Interviewer: A glutamine sits in a loop between helices of our target, a DUF423 domain-containing protein from Fungi incertae sedis. The binder facing it is an antibody Fv.

Target: MPSNVLLKAAAILGGTSIGLCSYGSHSIKNIQGITERQIESWSTASKYQQFGALSLLCLYSISKTSAIKPKRISLSATLIFSGTLMFSGSIYLLVLNKDRFKFLGPVTPIGGLAMMAGWFALLF

Starting design: VH: QVQLVQSGAEVKKPGSSVKVSCKASGYTSTSYYISWVRQAPGQGLEYLGYITPDDGETNYNEKFKGRVTITADKSTSTAYMELSSLRSEDTAVYYCARAKVYILDPDGIDVWGQGTMVTVSS VL: DVVMTQSPLSLPVTLGQPASISCRSSQSLDGFGIPTRLNWFQQRPGQSPRRLIYKASNRDSGVPDRFSGSGSGTDFTLKISRVEAEDVGVYYCMQYLQRLSTFGQGTKLEIK

Predicted complex (target, then binder):
């Protein structure tokens, strides 16, 4: 990911994660049919989105220091960004309408693996 | 064809319990909740509670908390409602109904069972 | 608890004439970017209830187009453009926004 895209991605993910966390805690929490499991899943999704956003912001800051080669930062950022969208995004949609979005079930763990790979990419 | 078929009418004495079954057919659904509603003779509809199909989570009307228990058996596609410590005021037709409630597409209750008359008398 | 109040409770109507049933909730049934959570049911004598309307205004499949639902927030209306003999029964509104649904008292529609 280019450096200016990385900062924008972090800002968008970070800002929207706060709004989505608030929506889960206030707007959908007491609606009929929402399960405790779904409330927990939404909370997890928003927290991991916050984590992904902070990770990208940190990678942006590191990219300005020459401490890590640009190729490794780009790989790590791409995996974390895409993994975060897959993990958190799939959970949000499954909570919003499980019947319509049930095909996204396998996307959640793949997103989690992508996030993990993005972190480990910093080792190489 | 979607159907909810309930167990037959029951006559009970005060203080006893009743367990009504609701067998679902004509759909395979992890997306539908089973709600229970009752109607006393000549009266309106009163909501008792629901159970989710996957997690088995229940929510009960506080009026009946402690006396009502809703359960489900996934292997037979059957939901159950048990009402304990029966009183004469509990004489009613008991309905099961399926519901689909999604944040983006909330349909509510769409299909009702035929009803089960429960009579509580000495 | 969300209290649902219907009016009138008894509605005698001449065949072929329109009918209108009001339902008011004690709290708004709207959510941010979320469809209104109100059902209308018809219960013919001796039968189980049947869904007419969902999301306040969407007619269920197989329901005649003479039935229509409208309203938002706290005020809702079920209209029948031309009452037929088969429309006799009791009509209920139900909110399904909160964890537990609540019904209106019912409106008995009768032919004069």
């Amino acid at each position: 990911m280019p450096s200016n895209v990385l900062l924008k991605a972090a800002a968008i993910l970070g800002g929207t994660s706060i709004g989505l966390c608030s929506y889960g805690s206030h707007s959908i929490k007491n609606i009929q049919g929402i399960t405790e499991r779904q409330i927990e899943s939404w909370s997890t999704a928003s927290k991991y989105q916050q984590f992904g956003a902070l990770s990208l912001l940190c990678l942006y800051s590191i990219s300005k220091t020459s401490a890590i080669k640009p190729k490794r930062i780009s790989l790590s950022a791409t995996l974390i960004f895409s993994g975060t969208l897959m993990f958190s995004g799939s959970i949000y949609l499954l909570v919003l309408n499980k019947d319509r979005f049930k095909f996204l079930g396998p996307v959640t763990p793949i997103g989690g693996l992508a996030m993990m790979a993005g972190w480990f990419a910093l080792l190489f | 064809q979607v159907q909810l078929v309930q167990s037959g009418a029951e006559v009970k004495k005060p203080g006893s319990s009743v367990k009504v079954s609701c067998k679902a057919s004509g759909y395979t659904s992890t997306s539908y909740y089973i709600s229970w509603v009752r109607q006393a003779p000549g009266q309106g509809l009163e909501y008792l509670g629901y159970i989710t199909p996957d997690d088995g989570e229940t929510n009960y009307n506080e009026k009946f908390k402690g006396r009502v228990t809703i359960t489900a058996d996934k292997s037979t596609s059957t939901a159950y409602m048990e009402l304990s410590s029966l009183r004469s005021e509990d004489t009613a037709v008991y309905y099961c109904a399926r519901a689909k409630v999604y944040i983006l597409d909330p349909d509510g209750i769409d299909v009702w069972g035929q009803g089960t008359m429960v009579t509580v008398s000495s | 608890d969300v209290v649902m109040t219907q009016s009138p409770l008894s509605l005698p109507v001449t065949l072929g004439q329109p009918a209108s049933i009001s339902c008011r909730s004690s709290q708004s049934l709207d959510g941010f970017g979320i469809p209104t959570r109100l059902n209308w049911f018809q219960q013919r004598p001796g039968q189980s209830p049947r869904r007419l309307i969902y999301k306040a205004s969407n007619r269920d499949s197989g329901v005649p187009d003479r039935f229509s639902g409208s309203g938002s927030g706290t005020d809702f209306t079920l209209k029948i453009s031309r009452v037929e003999a088969e429309d006799v029964g009791v009509y209920y509104c139900m909110q399904y926004l909160q964890r537990l649904s609540t019904f209106g008292q019912g409106t008995k529609l009768e032919i004069k």

How are its mutants judged?

Designer: Structures and outcomes alike come from prediction, with no affinity measured. Each mutant is compared with the parent, the best design so far. Numbering runs sequentially along each chain. Binder residues are marked heavy or light; the rest, like that glutamine, Q32, are the target's.

Interviewer: Heavy L104, in CDR-H3, rests against L96 and shares a backbone hydrogen bond with it. What does heavy L104M do?

Designer: It is predicted to be neutral, so the parent stays. Methionine keeps both contacts and reaches F101, while light R99 loses its bond to Q32. Either hydrophobic side chain seems adequate.

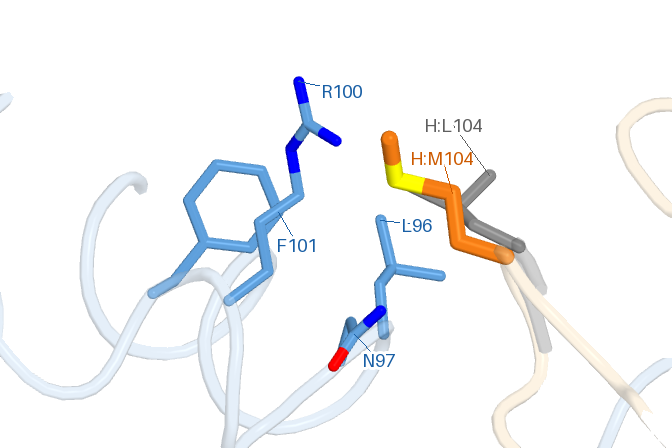
Heavy L104M, with the old side chain gray, the new one orange, and target L96, N97, R100 and F101 blue. In every panel, a dashed line is a polar contact in that particular model; the discussion ignores those that don't recur across predictions.

Interviewer: And heavy T52I, where the CDR-H2 threonine lies against T35?

Designer: Computed binding goes down sharply. No reliable pose emerges, so I can only infer that the larger, nonpolar isoleucine fits poorly beside T35.

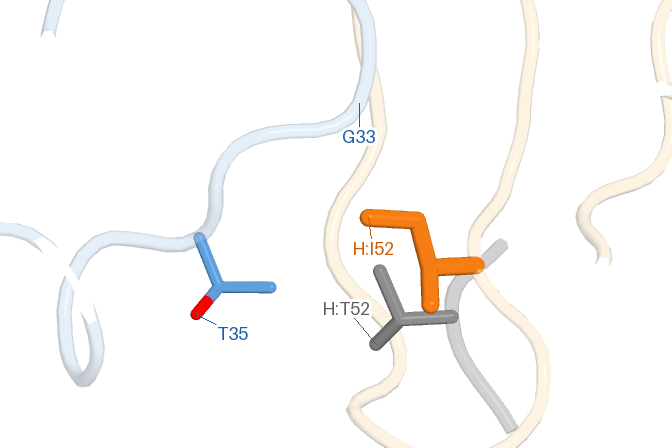
Heavy T52I beside target G33 and T35.

Interviewer: Heavy Y102, in CDR-H3, covers N97, K98 and D99. How does heavy Y102L fare?

Designer: Predicted affinity is about the same, and tyrosine stays. Leucine holds N97 and D99 but misses K98, while heavy I103 picks up V95. The ring appears dispensable.

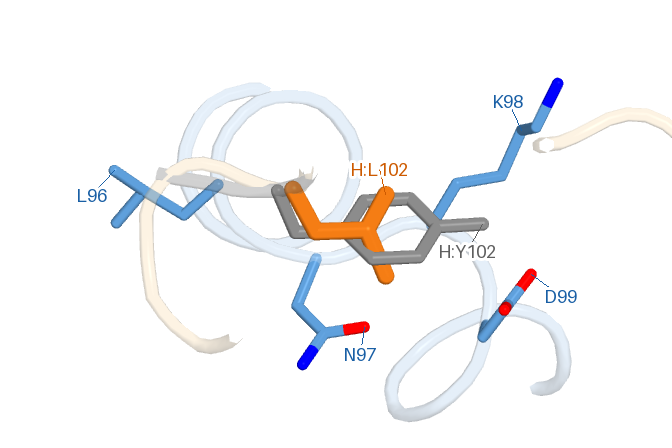
Heavy Y102L with target L96, N97, K98 and D99.

Interviewer: In CDR-L3, light R99 hydrogen-bonds to K29, N30 and Q32, and light S101 to Q32. What about light R99Q + S101N?

Designer: That comes out far behind in the prediction, without a trustworthy pose. Removing the charge or enlarging the serine might disrupt this network, but the two effects cannot be separated.

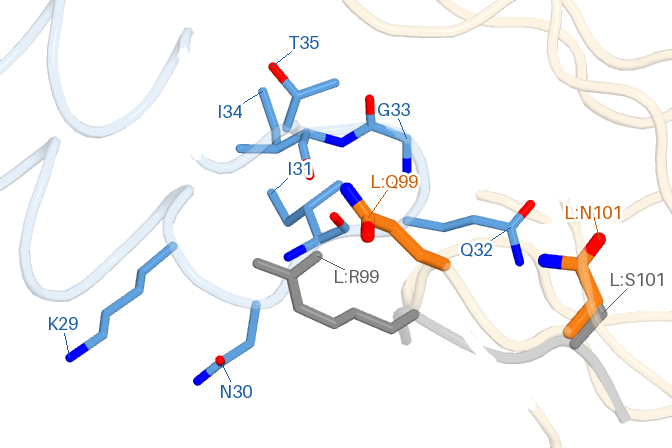
Light R99Q + S101N laid onto the parent's pose, with target K29 through T35.

Interviewer: Take heavy Y102W + light Y96F + light L97I. The heavy tyrosine covers N97 through D99, light Y96 grazes Q32, and light L97 bonds to it backbone to backbone.

Designer: Predicted affinity is lower. Tryptophan hydrogen-bonds to N97 but leaves K98 and D99, phenylalanine still grazes Q32, and isoleucine only brushes N30. Backbone bonds from light L97 and Q98 to Q32 vanish, as does heavy L104's to L96. Those losses may explain the drop, though no single edit can be blamed.

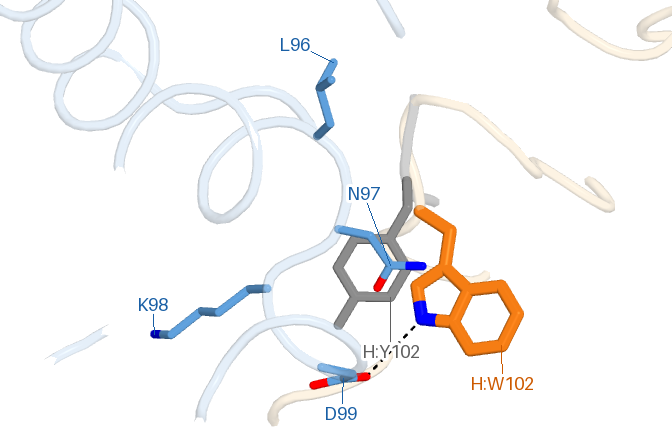
Heavy Y102W with target L96 through D99.

Interviewer: Light Q98 bonds to Q32 through its backbone. What happens with light Q98K?

Designer: Computed binding goes up, and this becomes the parent. Lysine keeps that bond, and the backbone of light F32, in CDR-L1, gains one to Y23. No salt bridge appears, so the benefit may be indirect, through how the loops settle.

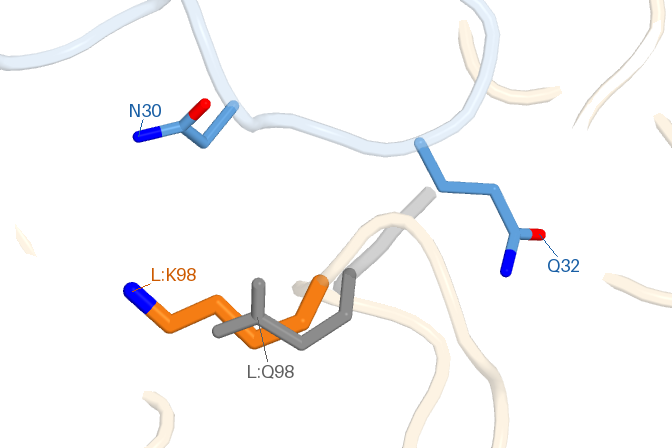
Light Q98K near target N30 and Q32.

Interviewer: What does heavy Y102R do, replacing the ring over N97, K98 and D99?

Designer: It is predicted to be deleterious. Arginine retains only N97, and the bonds from light F32 to Y23 and light L97 to Q32 disappear. Since leucine is tolerated, the trouble may be positive charge near K98.

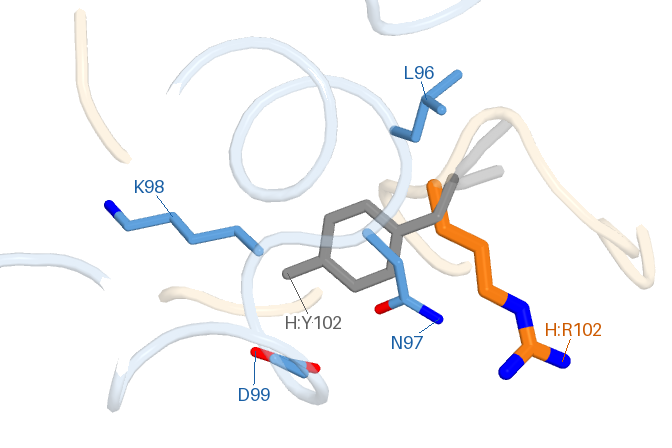
Heavy Y102R facing target L96 through D99.

Interviewer: Heavy V101, in CDR-H3, just brushes Q32 and G33. How about heavy V101S?

Designer: It comes out level in the prediction and is not kept. Serine bonds to the Q32 backbone and heavy S29 to D99, but light F32 loses its bond to Y23. The changes may cancel.

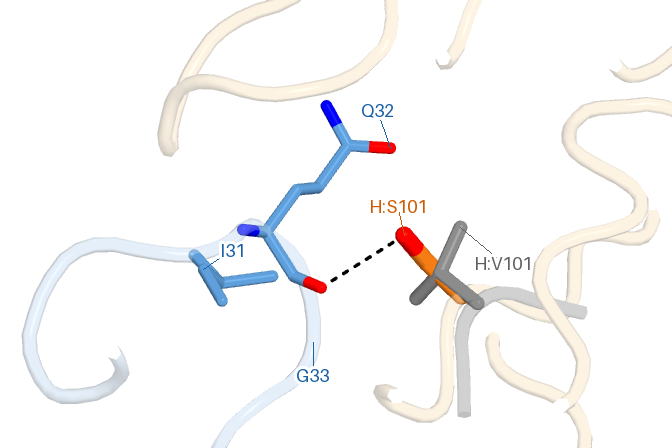
Heavy V101S beside target I31, Q32 and G33.

Interviewer: Consider heavy Y102F + light R37V + light S101T. The tyrosine covers N97 through D99, the CDR-L1 arginine skims I31 and Q32, and the serine bonds to Q32.

Designer: Predicted affinity is far lower, with no dependable pose to inspect. Both mutants that enlarge light S101 fare badly, suggesting little room beside Q32, but neither isolates that edit.

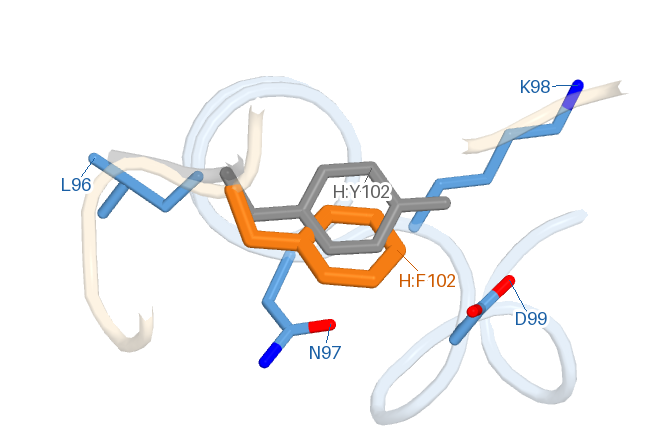
Heavy Y102F with target L96 through D99.

Interviewer: And heavy D107T + light R99K? The CDR-H3 aspartate has no lasting target contact, while the arginine lies against N30 and bonds through its backbone to N30 and Q32.

Designer: The pair comes out ahead in the prediction, and both are carried forward. Lysine preserves those contacts and adds a hydrogen bond to the I34 backbone. Threonine makes no steady contact, and heavy Y102 loses K98. Lysine's amino group may suit a backbone carbonyl here, though removing the aspartate could also matter.

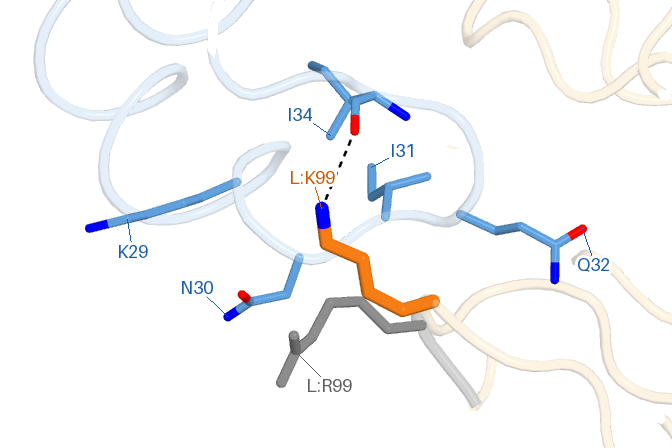
Light R99K among target K29, N30, I31, Q32 and I34.

Interviewer: Light F32 contacts and bonds to Y23, light Y96 grazes Q32, and light K98's backbone bonds to Q32. What follows from light F32K + Y96S + K98S?

Designer: Computed binding goes down. The new lysine has no stable partner, and both serines merely skim the target loop. Light L97 loses its Q32 bond and light I34 leaves target I31. A looser light-chain hold probably outweighs some added heavy-chain packing.

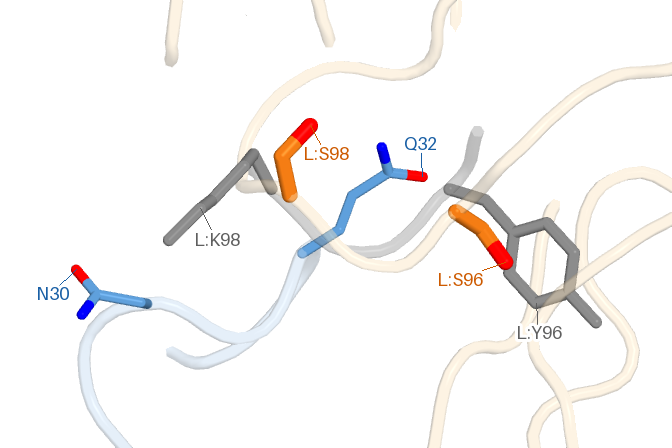
Light Y96S + K98S near target N30 and Q32.

Interviewer: What of heavy K100V + heavy V101T + light G31D? In this parent, the CDR-H3 lysine hardly reaches D99, the valine rests on Q32, and the CDR-L1 glycine has no steady contact.

Designer: Predicted affinity is higher, making this the parent. The new valine has no lasting contact, threonine brushes G33, Q38 and L96, and aspartate grazes H26 and S27. Heavy S29 and T30 take over bonding to D99 from heavy S31, while heavy D54's salt bridge to K98 and heavy L104's bond to L96 go. The loops may seat better, but these contacts don't clearly explain the gain.

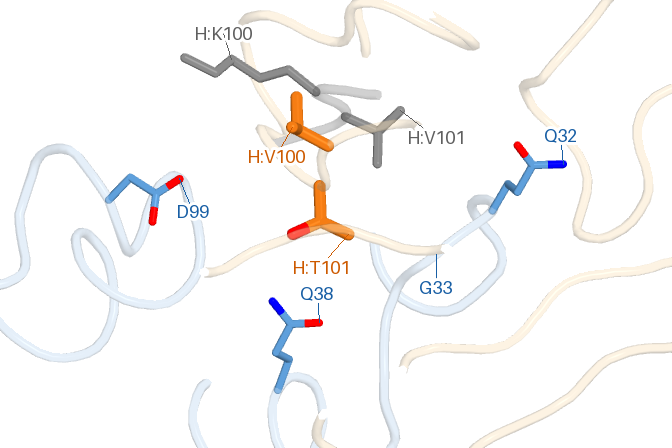
Heavy K100V + V101T with target Q32, G33, Q38 and D99.

Interviewer: Heavy S31, in CDR-H1, now skims K98 and D99, and the backbones of light F32 and G33 bond to S27 and Y23 respectively. How does heavy S31F + light F32Q + light G33W do?

Designer: It falls behind in the prediction. Phenylalanine settles against K98 and D99, and tryptophan against Y23, but glutamine finds no steady partner. Both backbone bonds go, and light I34 leaves S27. The added bulk apparently cannot replace CDR-L1's close fit.

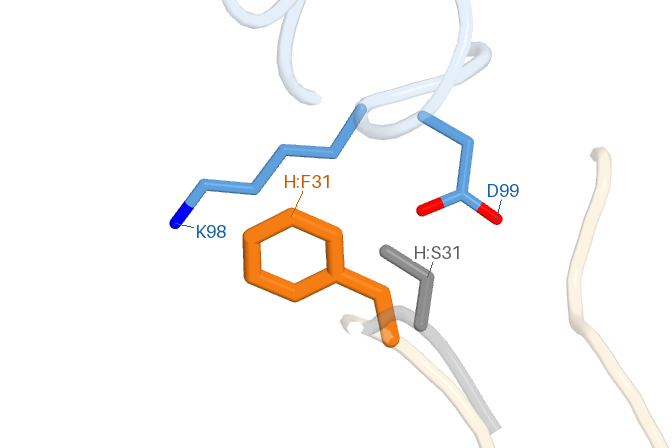
Heavy S31F beside target K98 and D99.

Interviewer: And light I34V + L97F + K99R? The isoleucine touches Y23 and S27, the leucine bonds to Q32, and the lysine lies against N30 while bonding to target I31, Q32 and I34.

Designer: Computed binding is essentially unchanged, so the parent stands. Valine touches Y23 and I31, phenylalanine loses the Q32 bond, and arginine bonds to target K29, Q32 and I34. A new bond from light D31 to S27 may help offset the losses.

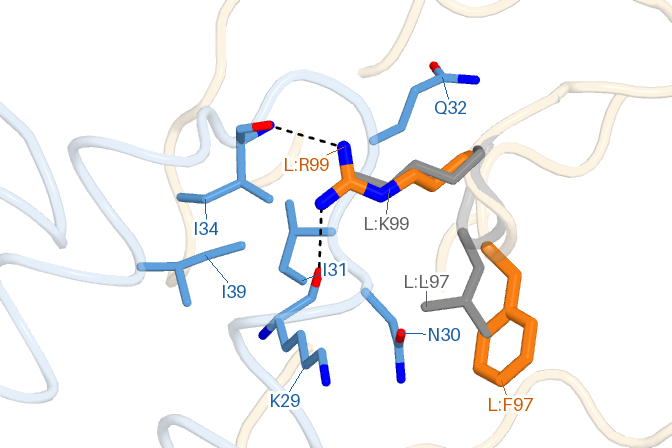
Light L97F + K99R with target K29 through Q32, I34 and I39.

Interviewer: Which design is best overall?

Designer: The one carrying heavy K100V + V101T + D107T and light G31D + Q98K + R99K. It comes out far ahead of the start in the prediction, with a confidently modelled interface.

Final design: VH: QVQLVQSGAEVKKPGSSVKVSCKASGYTSTSYYISWVRQAPGQGLEYLGYITPDDGETNYNEKFKGRVTITADKSTSTAYMELSSLRSEDTAVYYCARAVTYILDPTGIDVWGQGTMVTVSS VL: DVVMTQSPLSLPVTLGQPASISCRSSQSLDDFGIPTRLNWFQQRPGQSPRRLIYKASNRDSGVPDRFSGSGSGTDFTLKISRVEAEDVGVYYCMQYLKKLSTFGQGTKLEIK

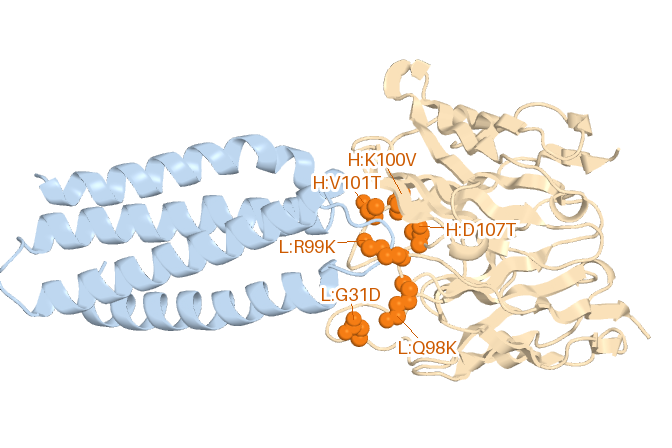
The final complex, with the target pale blue, the binder pale orange, and side chains that differ from the start as orange spheres.

Interviewer: What does this target want from a binder?

Designer: The predictions favor hydrogen bonds around Q32, supplied by heavy Y33 and Y47, light S101, and the backbones of light L97 and K99. Hydrophobic heavy I103 and L104 cover the L96 patch, and acidic heavy D55 pairs with R37. Small hydroxyl side chains in CDR-H1 meet D99, while heavy 102 accepts tyrosine or leucine. Lysine at light 98 is the only predicted gain traced to one edit; the others come as sets.

The predictions disfavor isoleucine at heavy 52 and arginine at heavy 102. Less certainly, because those edits come in combination, they also argue against enlarging light S101 or giving up CDR-L1's backbone bonds to Y23 and S27.